User: The target is an archaeal YkgJ family cysteine cluster protein, and the site spans a helix, strands and nearby loops. The binder is an 80-residue minibinder.

Target: MPAGCPRGDLRVSIEWEPTPCLERGCSRCCRETEMPLAEEDIARLEALGEQRESFSIVLPDGSVRLQNDPATRACVFLDTDSADADAPGTCRVWDDRPEGCRIYPLVLDQLDQPFLDELCPHRDEFPTPPLGLRRRLVVLDDTVRAEARSRQDE

Starting binder: QRSRFLPEAEARAYVAALLRDVGLSPEVERTLRAALEGEGSSIFAELHYAPGEDSTRPALVEILLADGVEIDIPAEPLPQ

The predicted pose of the binder on its target:
């Protein structure tokens, strides 16, 4: 046997799949989160024919988020028959969802530490978030913040 | 448990230091050397610190390479 154990192990990143969302038609995050948008997300949605002014709102700090109905809090893209937070719904732009929606329930806390959002009732059904997903979250957060600063300088 | 994400330049420097100073498995060493030398490749890293330990030395380093390969490097050499 060679002397000493070598350090480090390789692994392949696991796929992050929204299986609980699809299986149940779950819509909780679409009703209760204020989802940030990067300009790349906005461009993708505009390519579908959606109007930026209809699906997004610019906040005082320069960041942009999805538009939610003020009374029901539902995202403008949520198709549902009910305002009940537990009612099923589907996203009419599912294949072109903002990056934040693709990463959810993984979010950053106030110390920029990733965790699975307690708002998601299915958070325990997701695997431990892989490093690739955590990187996507960090990159998204950096992008949104940089774009917000750029808008304030205009 | 605390963690810190390294920006790409810092992650690359950290990997270079690991290759210089730490005995890595042959497969990990080969893979990291290729990533440092590759054009257009990216390196992302997250350092994890144990509670109450010196914050200058992580307990675990996780590395992500552009091709989706993930590498875990514990702070101490593995036994045997």
């Amino acid at each position: 046997m060679p002397a000493g154990c070598p350090r480090g192990d390789l692994r392949v990143s696991i796929e992050w799949e929204p299986t609980p969302c699809l299986e149940r038609g779950c819509s909780r995050c679409c009703r209760e989160t204020e989802m940030p948008l990067a300009e790349e997300d906005i461009a993708r949605l505009e390519a579908l024919g959606e109007q930026r002014e209809s699906f997004s709102i610019v906040l005082p700090d320069g960041s942009v988020r999805l538009q939610n109905d003020p009374a029901t809090r539902a995202c403008v893209f949520l198709d549902t028959d009910s305002a009940d937070a537990d009612a099923p719904g589907t996203c009419r732009v599912w294949d072109d969802r903002p990056e934040g929606c693709r990463i959810y329930p993984l979010v950053l806390d106030q110390l920029d530490q990733p965790f699975l959002d307690e708002l998601c009732p299915h958070r325990d059904e997701f695997p431990t978030p892989p490093l690739g997903l955590r990187r996507r979250l960090v990159v998204l957060d950096d992008t949104v913040r940089a774009e917000a600063r750029s808008r304030q300088d205009e | 448990q605390r963690s810190r994400f390294l920006p790409e330049a810092e992650a690359r420097a950290y990997v270079a230091a690991l290759l210089r100073d730490v005995g890595l498995s042959p497969e990990v060493e080969r893979t990291l050397r290729a990533a440092l030398e590759g054009e257009g490749s990216s390196i992302f890293a997250e350092l994890h610190y144990a509670p109450g330990e010196d914050s200058t030395r992580p307990a675990l380093v996780e590395i992500l390479l552009a091709d989706g390969v993930e590498i875990d490097i514990p702070a101490e050499p593995l036994p045997q």

How are variants judged?

Reply: Every structure and outcome here comes from computation, with nothing measured in an assay. Each variant is compared with the reference, the best design so far. Mutated residues are always the binder's, and the partners they contact are the target's.

User: Any binding benefit from V28→I, E46→V and Q80→I?

Reply: V28 rests against target G8, D9 and L10, E46 forms a salt bridge with R134, and Q80 grazes C5. The set is a large predicted liability, leaving the binder without a reliable placement. Losing the charge pair may contribute, but no mutation is isolated.

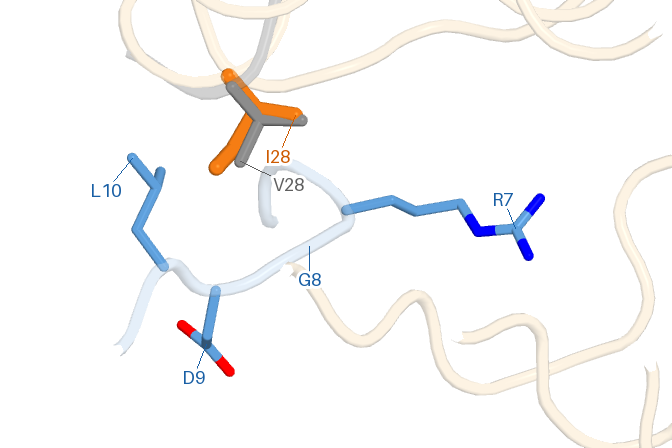
V28→I is overlaid on the reference pose near target G8, D9 and L10, with the old side chain gray, the new one orange and target residues blue. In every panel, a dashed line is a polar contact in that particular model; only those that persist from model to model count as bonds in the text.

User: Does P79→I hurt or help binding?

Reply: P79, in the tail, has no lasting target contact. The mutation is predicted to hurt badly, and the binding mode becomes uncertain. The contacts don't explain why.

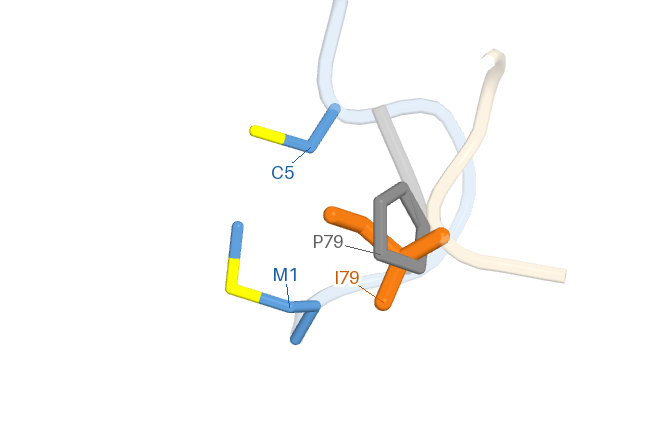
P79→I is shown with target M1 and C5.

User: What is the expected outcome of Q1→M, S25→R, E70→D and I71→K?

Reply: Q1 brushes target Q113, S25 meets P6 and R7, and I71 lies against L10. E70 pairs with R11 and hydrogen-bonds to S13 and the backbone of L131 and G132. Expect greatly diminished binding, with no dependable pose. Aspartate may be too short for E70's network, and lysine puts charge beside a leucine.

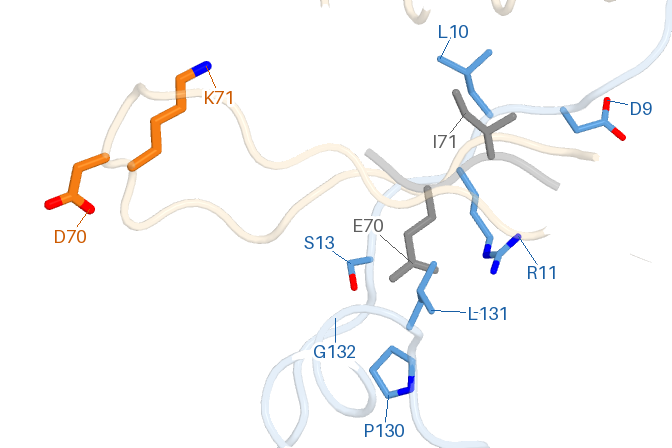
E70→D and I71→K are overlaid on the reference pose near target L10, R11, S13 and L131.

User: If the binder carries L24→K, F44→V, E62→R and I71→V, does binding get stronger?

Reply: L24 skims target P6 and R7, F44 leans on L131 and R135, E62 bridges R11 and R134, and I71 meets L10. Predicted binding weakens sharply, and no clear complex emerges. An arginine facing two arginines probably repels them, while the valines offer less packing surface.

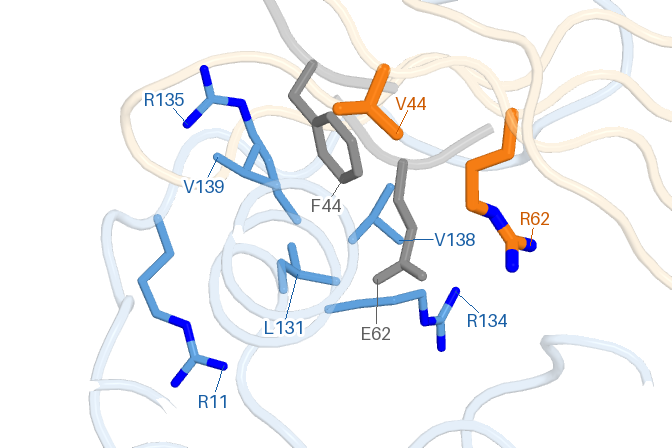
F44→V and E62→R are shown with target R11, L131, R134 and R135.

User: With E76→D, does the binder hold on more firmly?

Reply: Loop residue E76 only grazes target R7. The modelled hold is far less firm, and its geometry is unresolved. So faint a contact doesn't account for that loss.

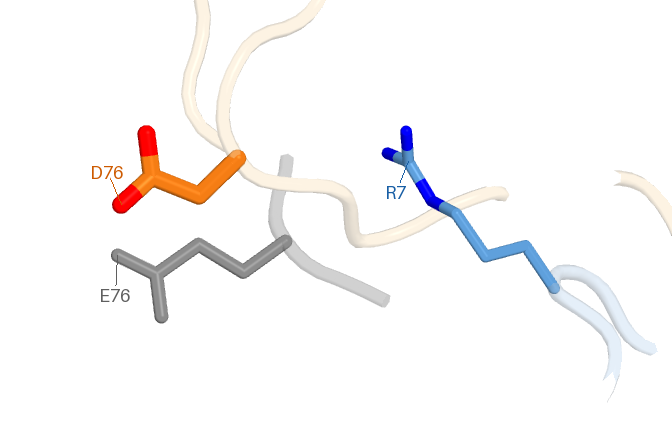
E76→D is overlaid on the reference pose beside target R7.

User: Any binding benefit from Y14→R?

Reply: Y14 sits in the first helix, without a steady target partner. There is a predicted benefit, and this variant becomes the reference. The arginine finds no steady partner either, so the effect may be indirect, perhaps through the binder's own fold.

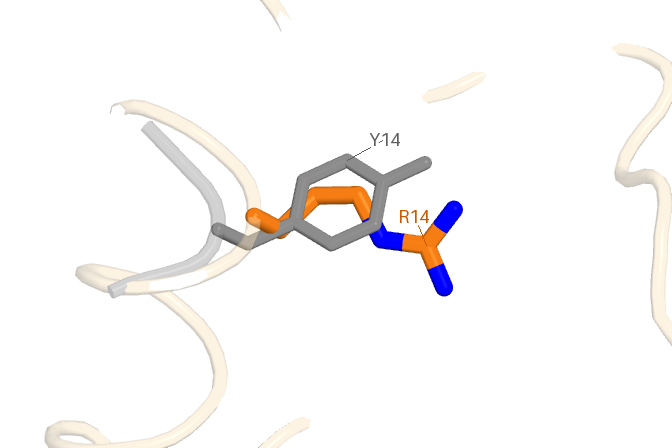
Y14→R is shown with no target residue near enough to draw.

User: Do E27→M, E70→F and E76→G hurt or help?

Reply: E27 lies against target L10, E76 against R7, and E70 links R11, S13, L131 and G132. Together they hurt predicted binding severely, leaving no trustworthy pose. Phenylalanine cannot make E70's side-chain hydrogen bonds or salt bridge, which is one plausible cause.

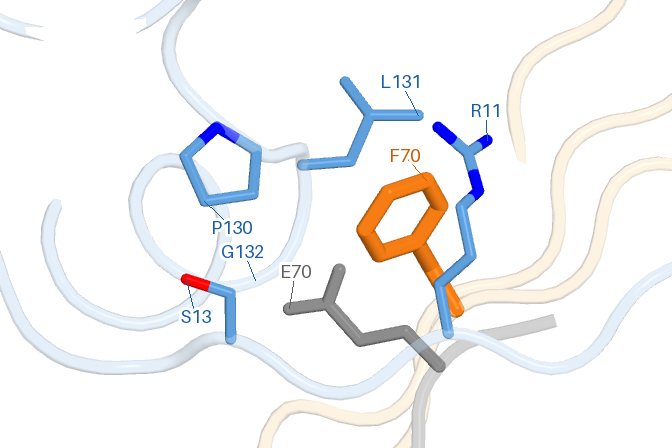
E70→F is shown with target R11, S13, L131 and G132.

User: What is the expected outcome of F44→Y?

Reply: F44, on the second strand, now contacts target L131, R135 and V138. Binding is expected to diminish. Tyrosine hydrogen-bonds to R135 and stays against it but loses L131 and V138. Binder L64 also loses R135, while binder E46 gains L131. The added hydroxyl seems a poor trade for nonpolar packing.

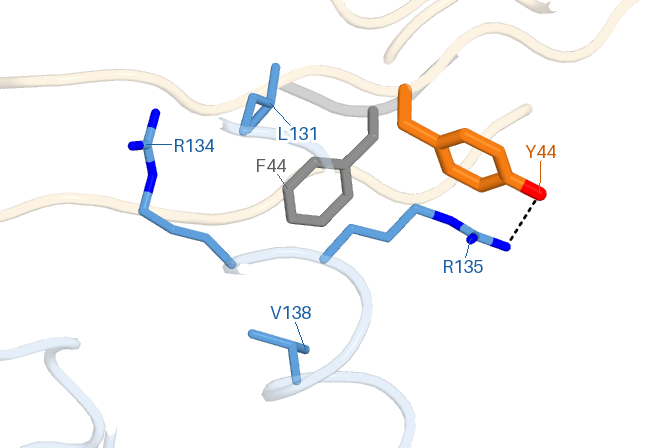
F44→Y is shown with target L131, R135 and V138.

User: If the binder carries P7→G, G23→V and S25→K, does binding strengthen?

Reply: P7 has no regular partner, while loop residues G23 and S25 bond backbone to backbone with target R7. Predicted binding stays about the same, so the reference stands. Both bonds persist, V23 meets P6, and K25 lies along P6 and R7 and forms a salt bridge with D9. Extra contacts need not bring a gain.

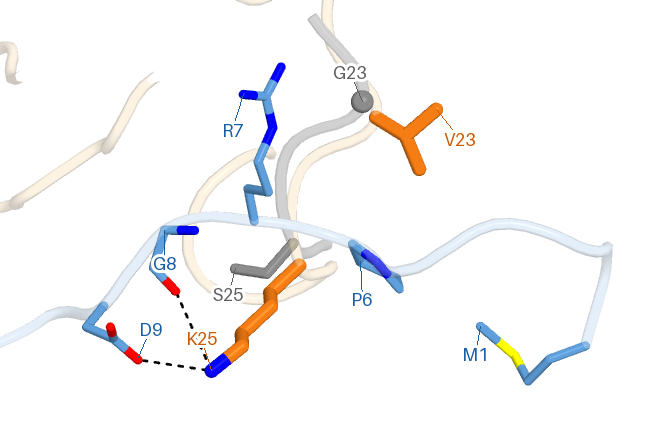
S25→K and G23→V are shown with target P6, R7 and D9.

User: With R2→N, G23→W, L24→E and H48→E, is the hold firmer?

Reply: G23 bonds to target R7. The others make glancing contacts: R2 with Q113, L24 with P6 and R7, and H48 with R134. The computed hold is much weaker, with no settled placement. New bulk and charge might distort the loop that meets R7.

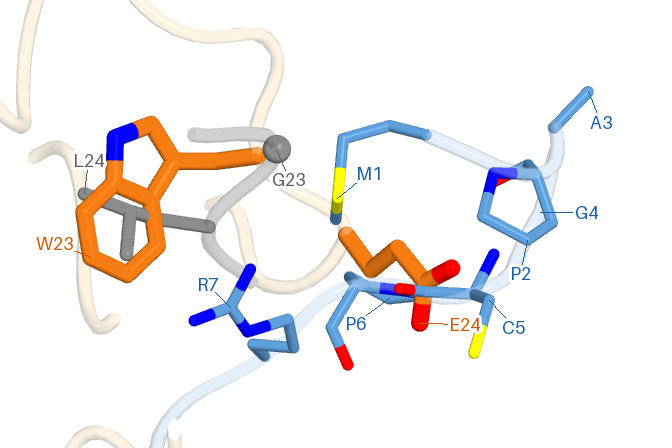
G23→W and L24→E are overlaid on the reference pose near target P6 and R7.

User: Any benefit from S3→T, E62→Q and V69→W?

Reply: S3 hydrogen-bonds to target Q113, E62 pairs with R11 and R134, and V69 touches L10. The combination is a major predicted liability, and the docking becomes unreliable. Glutamine removes a charge suited to those arginines, though the bulky tryptophan could also be responsible.

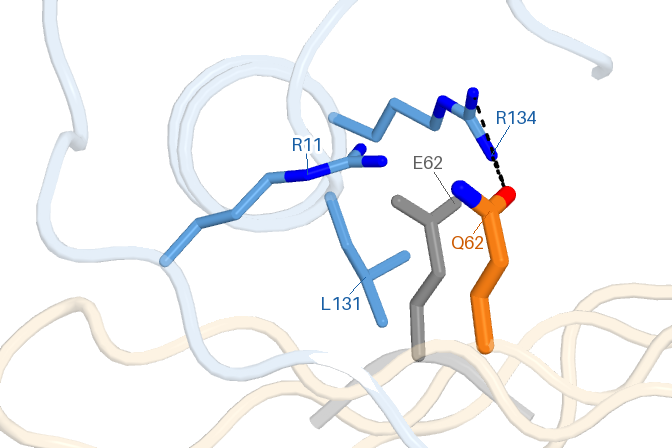
E62→Q is shown with target R11, L131 and R134.

User: Say whether G23→V, V69→T and I73→V hurt or help.

Reply: G23 has its backbone bond to target R7, V69 rests on L10, and I73 brushes R7 and G8. They help predicted binding, and all three join the reference. The new residues touch the target only lightly. Binder L24 gains target R7, and binder H48 and L60 gain target P2. Meanwhile binder G68 loses its bond to S13, and E70 loses its salt bridge and packing with R11. The binder may settle differently, but these mixed changes don't single out a cause.

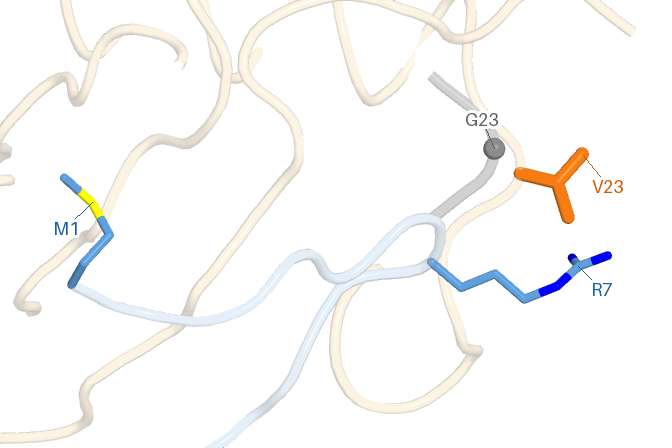
G23→V is shown with target M1 and R7.

User: What is the expected outcome of P7→G, E8→D, A17→E and S25→K?

Reply: Only S25 has a steady contact, its backbone bond to target R7. Expect improved binding, so all four carry forward. K25 adds packing against P6 and R7 and a salt bridge to D9. Binder V22 and V23 engage that target loop, while the contacts just gained by L24, H48 and L60 go. Lysine beside aspartate is an appealing explanation, but K25 makes the same contacts in the earlier neutral variant, so it cannot take sole credit.

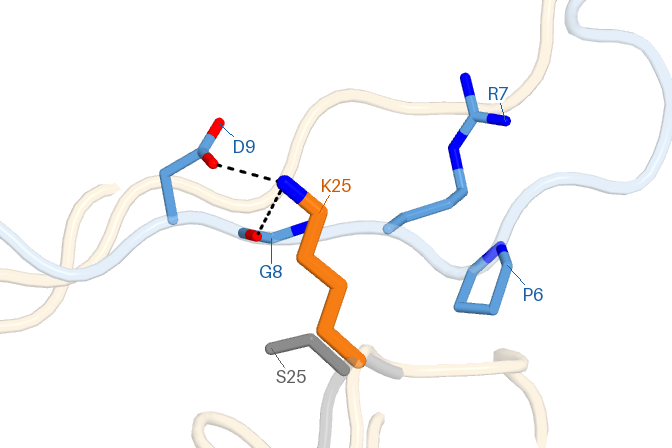
S25→K is shown with target P6, R7, G8 and D9.

User: If the binder carries F5→W, does binding get stronger?

Reply: F5, on the first strand, nestles against target P114, R134 and V138. Binding is predicted to weaken instead. Tryptophan keeps the same partners, so the contacts give no clear reason, though its larger ring may fit less comfortably.

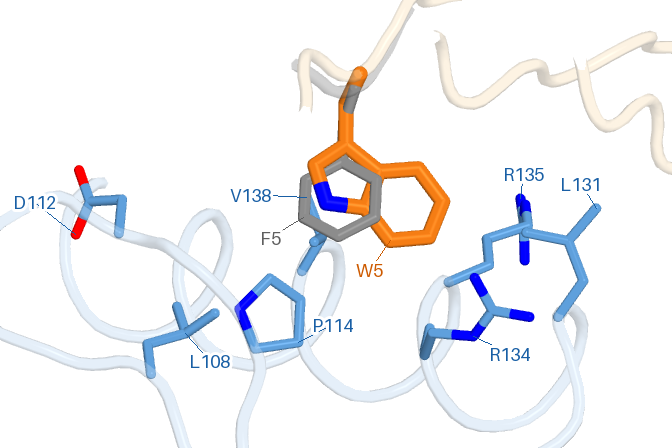
F5→W is shown with target P114, R134 and V138.

User: With F5→R, E46→I and P74→E, does it hold more firmly?

Reply: F5 occupies that same patch, E46 pairs with target R134, and P74's backbone bonds to R7. The modelled hold is far looser, with no credible pose. Adding a positive charge near R134 while removing an acidic partner is plausibly costly.

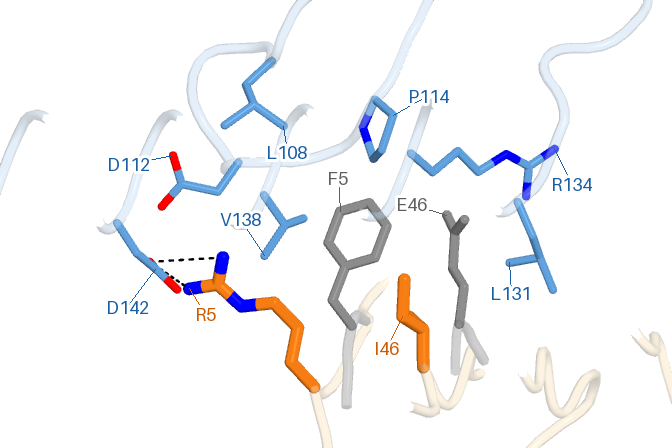
F5→R and E46→I are shown with target P114, R134 and V138.

User: Any benefit from R2→P, T31→E, F44→Y and P74→R?

Reply: R2 skims target Q113, T31 meets L10, F44 covers L131, R135 and V138, and P74 bonds to R7. The prediction is a heavy loss. R74 keeps the backbone bond, but E31 scarcely reaches L10 and Y44 loses V138. Binder F5 also loses R134, and E70 loses S13. Tyrosine is unfavorable alone, so it probably contributes.

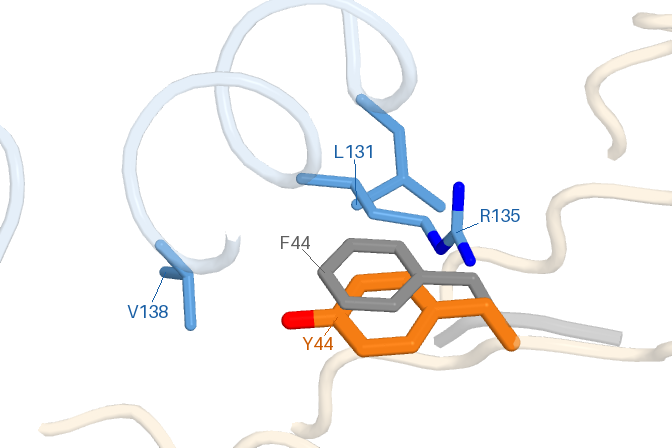
F44→Y is shown with target L131, R135 and V138.

User: Do E27→Q, I63→V, L64→I and E70→D hurt or help?

Reply: E27 touches target L10, I63 grazes L131, L64 sits against L131, G132 and R135, and E70 has its network around R11 and S13. They hurt greatly in the prediction, leaving the pose in doubt. Both variants carrying D70 fare badly, suggesting that reach matters, although neither isolates it.

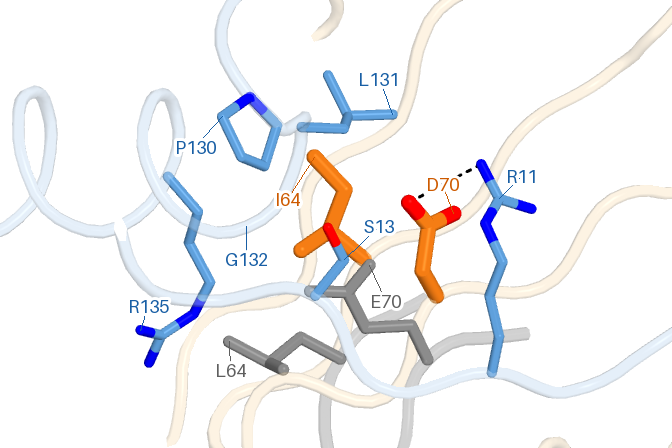
E70→D and L64→I are shown with target R11, S13, L131 and R135.

User: What is the expected outcome of A75→R?

Reply: A75 hydrogen-bonds through its backbone to target R7. Expect essentially unchanged binding, so the reference stays. The arginine only brushes R7, which suggests that this particular bond is dispensable.

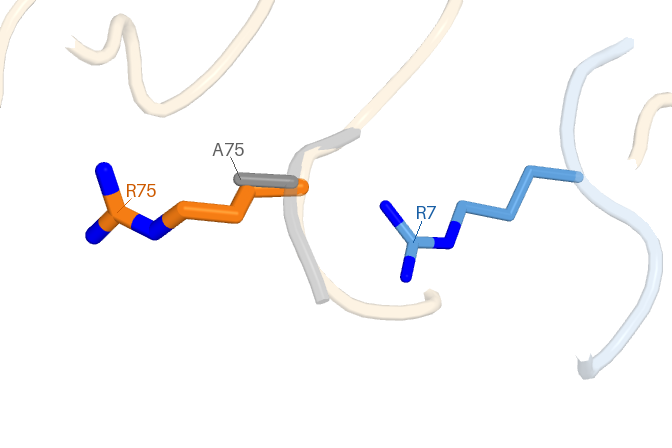
A75→R is shown beside target R7.

User: Which design is best overall?

Reply: It carries P7→G, E8→D, Y14→R, A17→E, G23→V, S25→K, V69→T and I73→V. Its interface is confidently modelled, and its predicted binding is far better than the starting binder's.

Final binder: QRSRFLGDAEARARVAELLRDVVLKPEVERTLRAALEGEGSSIFAELHYAPGEDSTRPALVEILLADGTEIDVPAEPLPQ

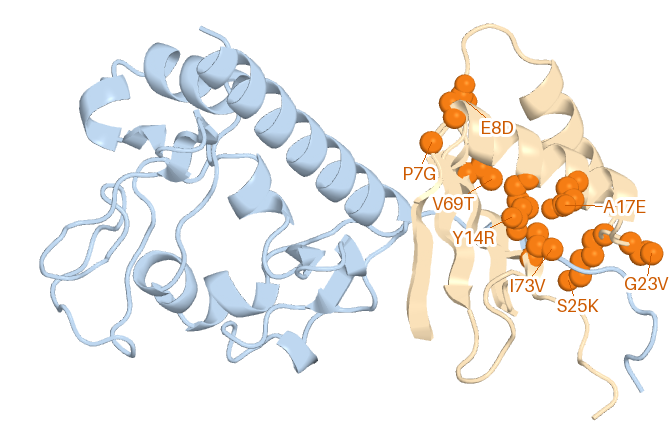
The final complex shows the target in pale blue and the binder in pale orange, with side chains that differ from the start as orange spheres.

User: What does this target want from a binder?

Reply: The predictions favor acidic side chains facing target R11 and R134, supplied by binder E46, E62, E70 and D72. The backbones of E70 and D72 also pair with the target's strand, and E70 reaches S13, L131 and G132. This rests on contacts and combined mutations, since none of those acids is changed alone.

They favor phenylalanine at binder positions 5 and 44, against the target helix, with L64 alongside. Binder E27, V28, T31, T69 and I71 surround target L10. Binder V23 and K25 hold target R7 through their backbones, and the lysine reaches D9, though both help only as part of larger sets. Arginine at binder position 14 helps without a steady contact.

The predictions argue against tryptophan at binder position 5, tyrosine at 44, and sets that shorten, neutralize or reverse the central acids or add charge at 31 or 71. They also favor keeping binder E76 and P79, where the single mutations tried cost far more than the contacts suggest.